Our target is a transcriptional regulator from Actinomycetota.

Target sequence: MTAEPASPGTRPGRTPRLPRTARRFQLLGAAREVFVAQGYHAAAMDEIAERAGVSKPVLYQHFPGKLELYLALLDEHATQLVTSVQEALASTTDNHARIARSVRAYFDFVNDPSGAHQLVLESDLRSVPAVRQRIETAFAQCVRSIAATIVADTGLAQDEADLLAVGLVGLAETASRWWLVRGGTVAKERAIESMVELAWRGIGGYPRQDHHDPRPDPHDPRPAHEEPRTGP

Starting minibinder: DGNSLLFMILLYARHAEPEQREGLRQAFKRLMEETGRELREEIRKDPEGAEERIEAFERFVAKQIREFRKALAASE

Structure prediction before any mutation:
Amino acid sequence: MTAEPASPGTRPGRTPRLPRTARRFQLLGAAREVFVAQGYHAAAMDEIAERAGVSKPVLYQHFPGKLELYLALLDEHATQLVTSVQEALASTTDNHARIARSVRAYFDFVNDPSGAHQLVLESDLRSVPAVRQRIETAFAQCVRSIAATIVADTGLAQDEADLLAVGLVGLAETASRWWLVRGGTVAKERAIESMVELAWRGIGGYPRQDHHDPRPDPHDPRPAHEEPRTGP
Amino acid sequence: DGNSLLFMILLYARHAEPEQREGLRQAFKRLMEETGRELREEIRKDPEGAEERIEAFERFVAKQIREFRKALAASE
């Protein structure tokens, strides 16, 4: 295959310069595909450049090395998850819906065909300090957002609200990842509903902050015949 | 930043409820328009190769439209 084209073909890796937003999206998208398919260590910068339709020198102009490219991609997708949780919490004042939408954010993130969850939740580079720090920061941001909502709604002490938030994040992350590994033996919607009910029954048992209409506390003594109790 | 927003829009589109779809279409349209404004500003500062850059951007947008439509279809 040595045919000379009538005009010069596109020089290897040279494409007309896209605007900054489009160019970064294209490079990061290509990198994600390669990292998800092959893992970090087997991924080659040459293949990423080819997938993106740019020269290797152009790729290096934006990302000095494979680790820097991986970290940029990790930052993008960690922000994606954190933002999804924050928007779920901000979308309503109903706490059952907040829990439901937060759990759904994890299931949608994990079930997304992009495979981005592998970079954020299942990274094989967690031993690298820069990678671990970003993953831990994303986790902490989700916990902080949920805990702030819990404090505002219940008036619990910050430390206790933090612990409950860690529990909810842990439930959502673990359940969604387990569900993905099982290949969807439980339908996505049913898995979400089950986890939401588990979380809701636990959180719904805490007293609400109410300065003008105090609510009964499960530990508050009052006659059992006044209100039926729904057991766990 | 606009590339983070595009990743977010595509994620949301793949998992969209029916009532979210029109809002996502408008967000996608606004993002493509903003990216086009970015291109025009860059060309104004450096006009060399403008025609090729415009054509490449048009191909990029066409691809993103296909990806966005595919994402919405997956949510149905």

Every structure and binding effect here is predicted by computation, and none is measured.

The first trial is E42L, and predicted binding strength shrinks sharply. In the binder's second helix, E42 rests against target P19 and hydrogen-bonds to the backbone of target R20. Leucine's side chain cannot make that bond, which may explain the loss, though the variant cannot be placed reliably on the target. The start remains our working design, the best so far.

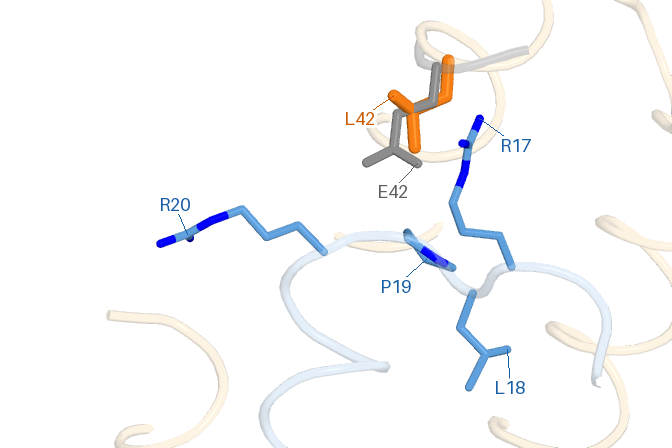
E42L laid onto the earlier pose, with the old side chain gray, the new one orange, and target R17, L18, P19 and R20 blue. The close-ups each come from a single predicted structure, whose polar contacts are dashed; the description keeps to bonds found in a majority of the models.

Versus the working design, the F60H variant is predicted to be a far weaker binder. F60, in the binder's third helix, lies against target L18, A22 and F25. Where histidine would sit is uncertain, but its smaller, more polar ring presumably suits this greasy patch poorly. We keep phenylalanine.

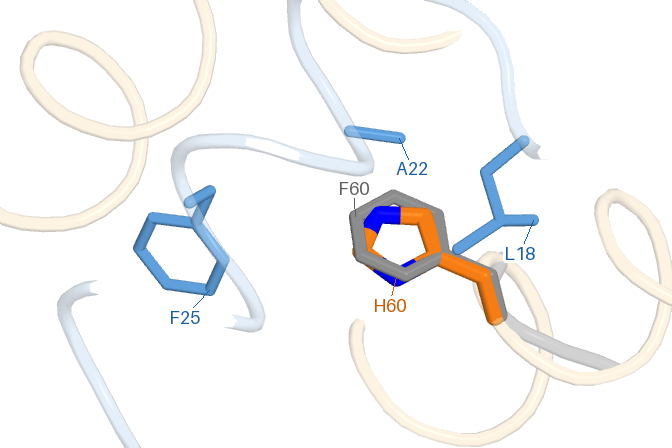
F60H laid onto the earlier pose, beside target L18, A22 and F25.

Next, N3A makes for a much better binder in the prediction. In the first helix, asparagine touches target R24 and F25 and hydrogen-bonds to target E76. Alanine keeps the packing and gives up the bond, while binder D1 no longer sits near the like charge of E76. Binder F7 and M8 also shed contacts, so perhaps a small residue simply lets the helix settle more comfortably. N3A enters the working design.

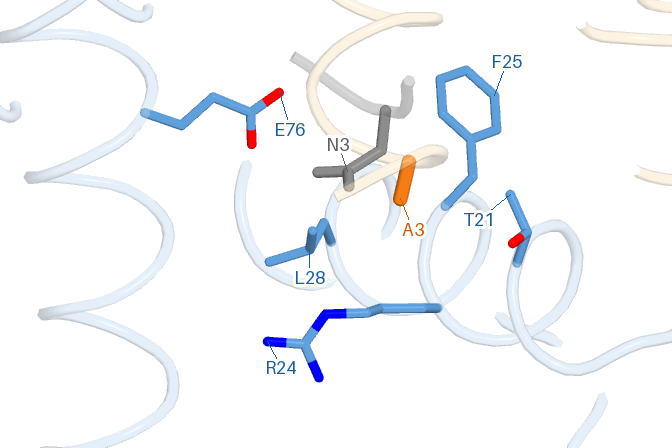
N3A with target T21, R24, F25, L28 and E76.

The computed outcome of L6R for engagement of the target is a heavy loss. L6, in the binder's first helix, leans on the ring of target F25. No trustworthy arrangement emerges for arginine, but putting a charge against that hydrophobic surface is probably costly. Leucine stays.

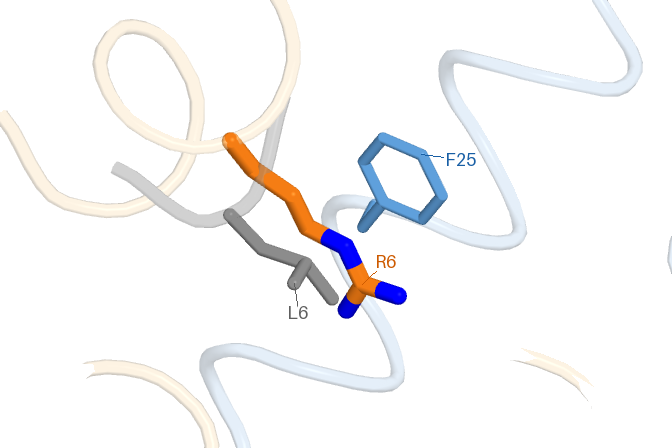
L6R beside target F25.

So here's the deal with F60I: it is predicted to bind far worse. In the working design, binder F60 spans target L18, A22, F25 and Q26, whereas isoleucine reaches only the last two. Binder E38 and E42 also lose hydrogen bonds to the target backbone, suggesting that the ring helps position the neighboring helix. We drop the swap.

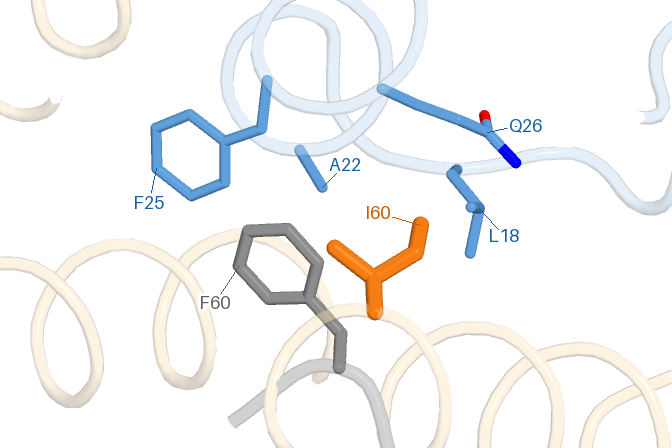
F60I with target L18, A22, F25 and Q26.

For the R14Y variant, modelled binding strength falls steeply. From the binder's first helix, R14 forms a salt bridge with D112 in a target loop. Tyrosine's contacts are unresolved, but a neutral ring cannot replace that charge pairing, a likely source of the loss. Arginine remains.

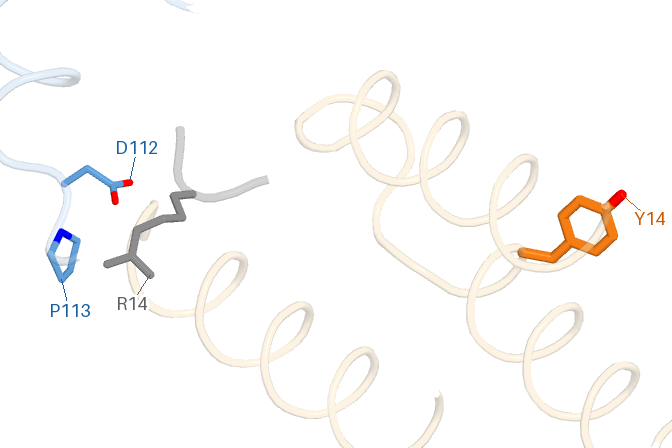
R14Y laid onto the earlier pose, near target D112 and P113.

Against the working design, Y12K is expected to be the stronger binder. The tyrosine, also in the first helix, currently rests on target T83. Lysine instead forms a salt bridge with target E87, so a complementary charge appears to be worth more here than the ring's packing. We carry Y12K forward alongside N3A.

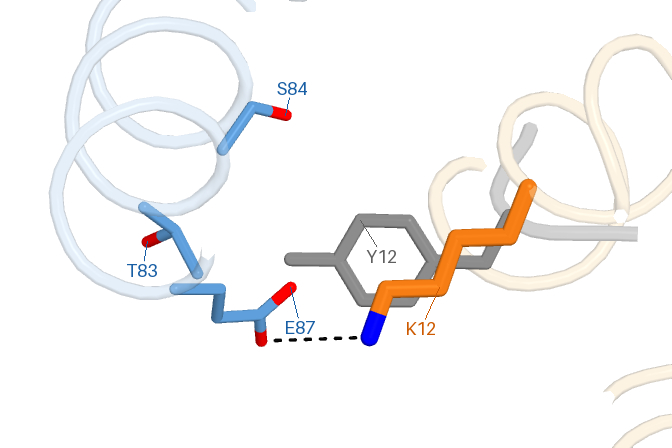
Y12K with target T83, S84 and E87.

In the next trial, F60L makes the design a poorer predicted binder. Leucine is hydrophobic, yet of the target patch under phenylalanine it retains only A22. Binder E38 and E42 again lose bonds to the target backbone. Greasiness alone seems insufficient, and F60 stays.

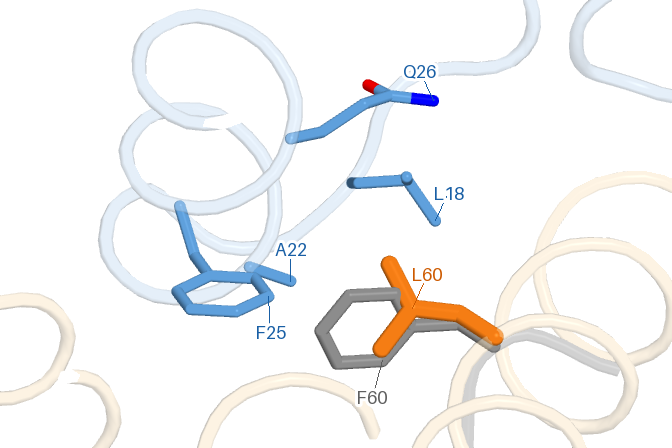
F60L with target L18, A22, F25 and Q26.

The modelled outcome of A3I is a loss. Isoleucine keeps alanine's contacts with target R24 and F25 and adds target T21. However, binder D1 loses a salt bridge to R24, and binder E42 comes away from target P19. The extra bulk may nudge the binder out of place, so we keep alanine.

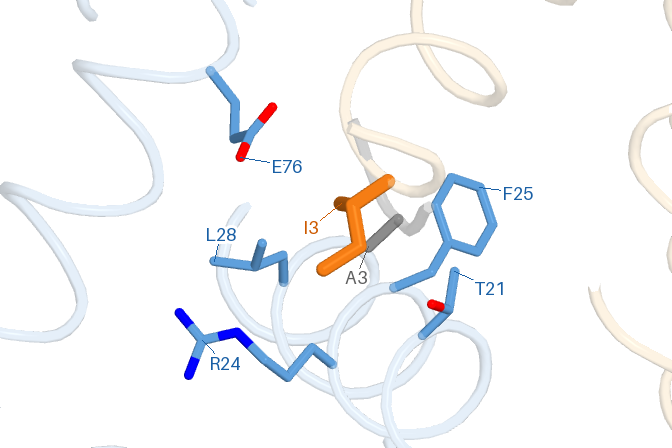
A3I with target T21, R24, F25, L28 and E76.

Here's the story with A3S: it is predicted to bind about the same. Serine touches target R24 and F25 just as alanine does, while binder F7 trades target F25 and L28 for H77. A small polar group seems tolerable, but the working design is unchanged.

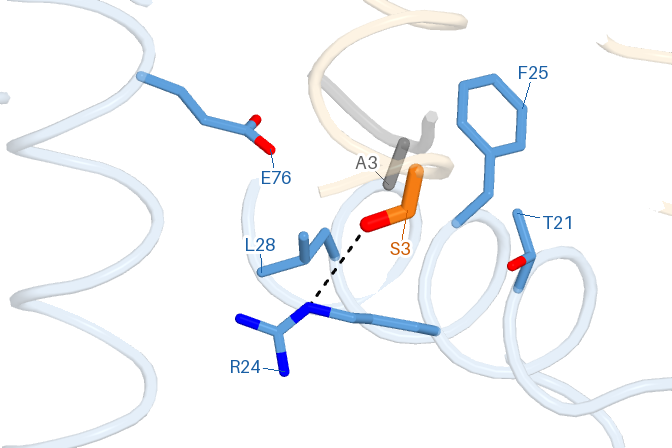
A3S with target T21, R24, F25, L28 and E76.

For A3L, the computed strength of binding shrinks. Leucine reaches beyond target R24 and F25 to L28 and E76, but the binder's D1 salt bridge disappears, along with some packing by its E38 and E42. As with isoleucine, local gains apparently come at a price elsewhere. Alanine stays.

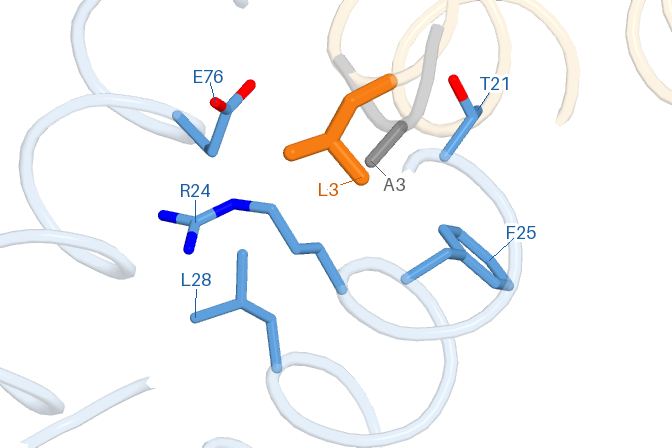
A3L with target T21, R24, F25, L28 and E76.

Versus the working design, L11Y is predicted to be much the stronger binder. This first-helix leucine lies against target Q80 and D112. Tyrosine holds both and also reaches target F109, while binder M8 picks up target T79. The larger aromatic side chain plausibly fills this site better. L11Y joins the working design.

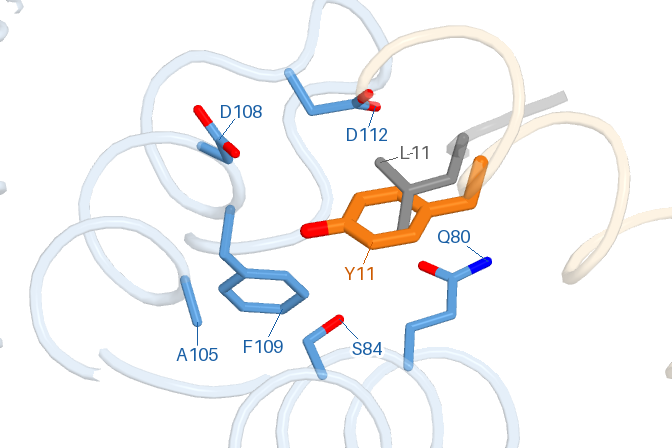
L11Y with target residues including Q80, F109 and D112.

From there, Y11I makes a far poorer binder in the prediction. Isoleucine keeps target Q80 but loses F109 and D112. Binder M8 leaves target T79, and a backbone hydrogen bond between binder F7 and Q80 goes too. A short, branched residue probably cannot span the site, so we retain tyrosine.

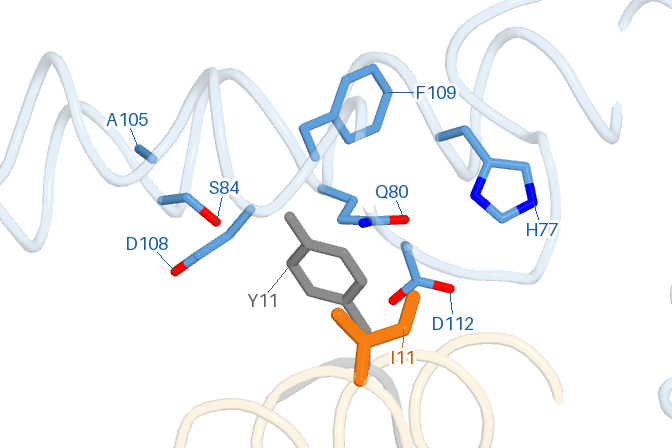
Y11I with target residues including H77, Q80, F109 and D112.

The expected outcome of M8K for binding is essentially no change. Methionine, in the first helix, nestles against target T79 and Q80, whereas lysine only grazes these and target E76. Binder F7 also loses its backbone bond with Q80. The contacts don't explain why this costs so little. We stay with methionine.

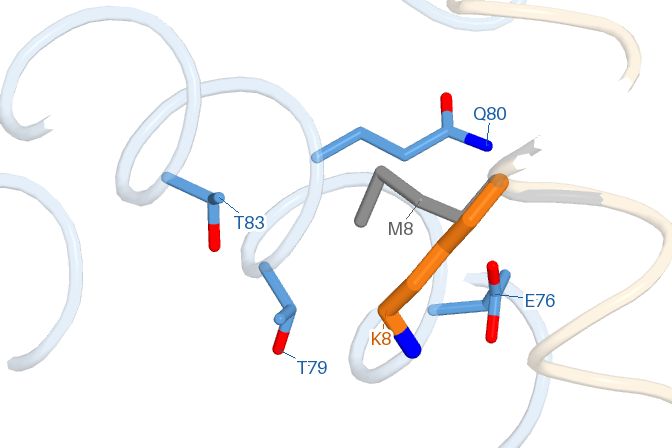
M8K with target E76, T79, Q80 and T83.

So here's the deal with Q26E: predicted binding is about the same. This is the binder's own Q26, in its second helix. Neither glutamine nor glutamate makes lasting contact with the target, which likely explains the indifference. The swap is not carried forward.

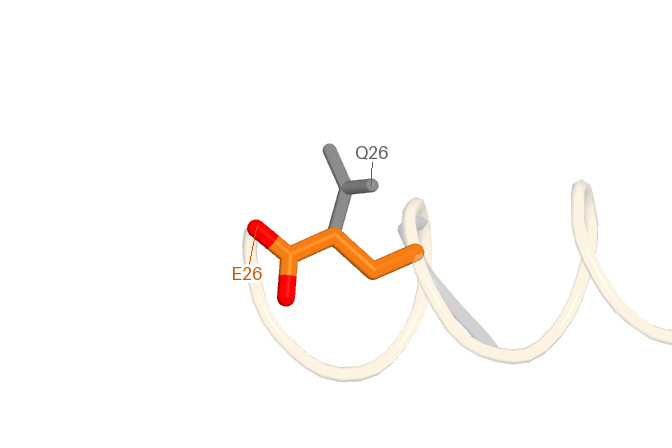
Q26E on the binder, with no target residue near enough to draw.

Relative to the working design, F60E loses predicted binding strength. Glutamate leaves target L18 and merely brushes A22, F25 and Q26, a largely nonpolar surface that presumably disfavors a charge. Elsewhere, binder D1 gains a salt bridge with target R20, but binder R14 approaches the like charge of target R32, and other packing thins. Phenylalanine stays.

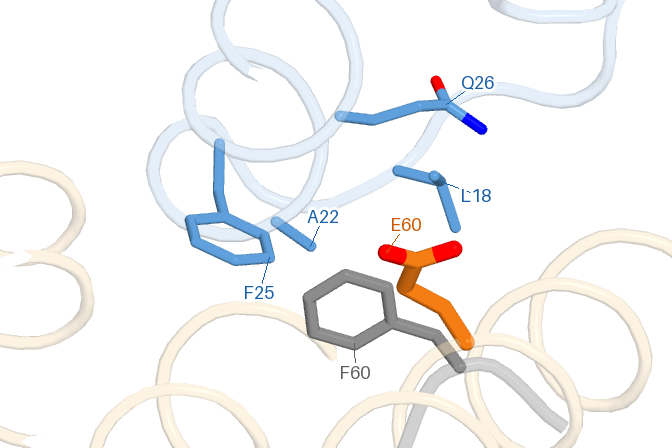
F60E with target L18, A22, F25 and Q26.

The best design of the series combines N3A, L11Y and Y12K. It is predicted to bind far better than the start, with a confidently modelled interface.

Final sequence: DGASLLFMILYKARHAEPEQREGLRQAFKRLMEETGRELREEIRKDPEGAEERIEAFERFVAKQIREFRKALAASE

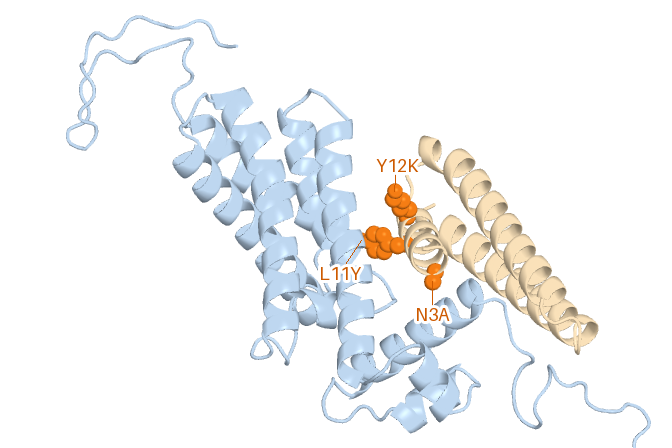
The whole final complex, with the target pale blue, the binder pale orange, and the side chains from N3A, L11Y and Y12K as orange spheres.

So what does this target want? The predictions favor hydrophobic cover around its F25, supplied by binder L6, F7, L10 and F60, although F7 and L10 are not varied here. At binder position 60, phenylalanine beats histidine, isoleucine, leucine and glutamate. Position 3 does best small, as alanine or serine, while position 11 does best with tyrosine reaching toward target F109 and D112.

Around that packing, the predictions favor matched polar partners: binder K12 for target E87, binder R14 for target D112, and binder E42 for the backbone of target R20. Binder positions 8 and 26 each tolerate the charged residue tried. What to avoid is extra bulk at position 3, a charge at 6 or 60, an aliphatic residue in place of the ring at 11 or 60, and swaps that remove the polar pairings at 14 and 42.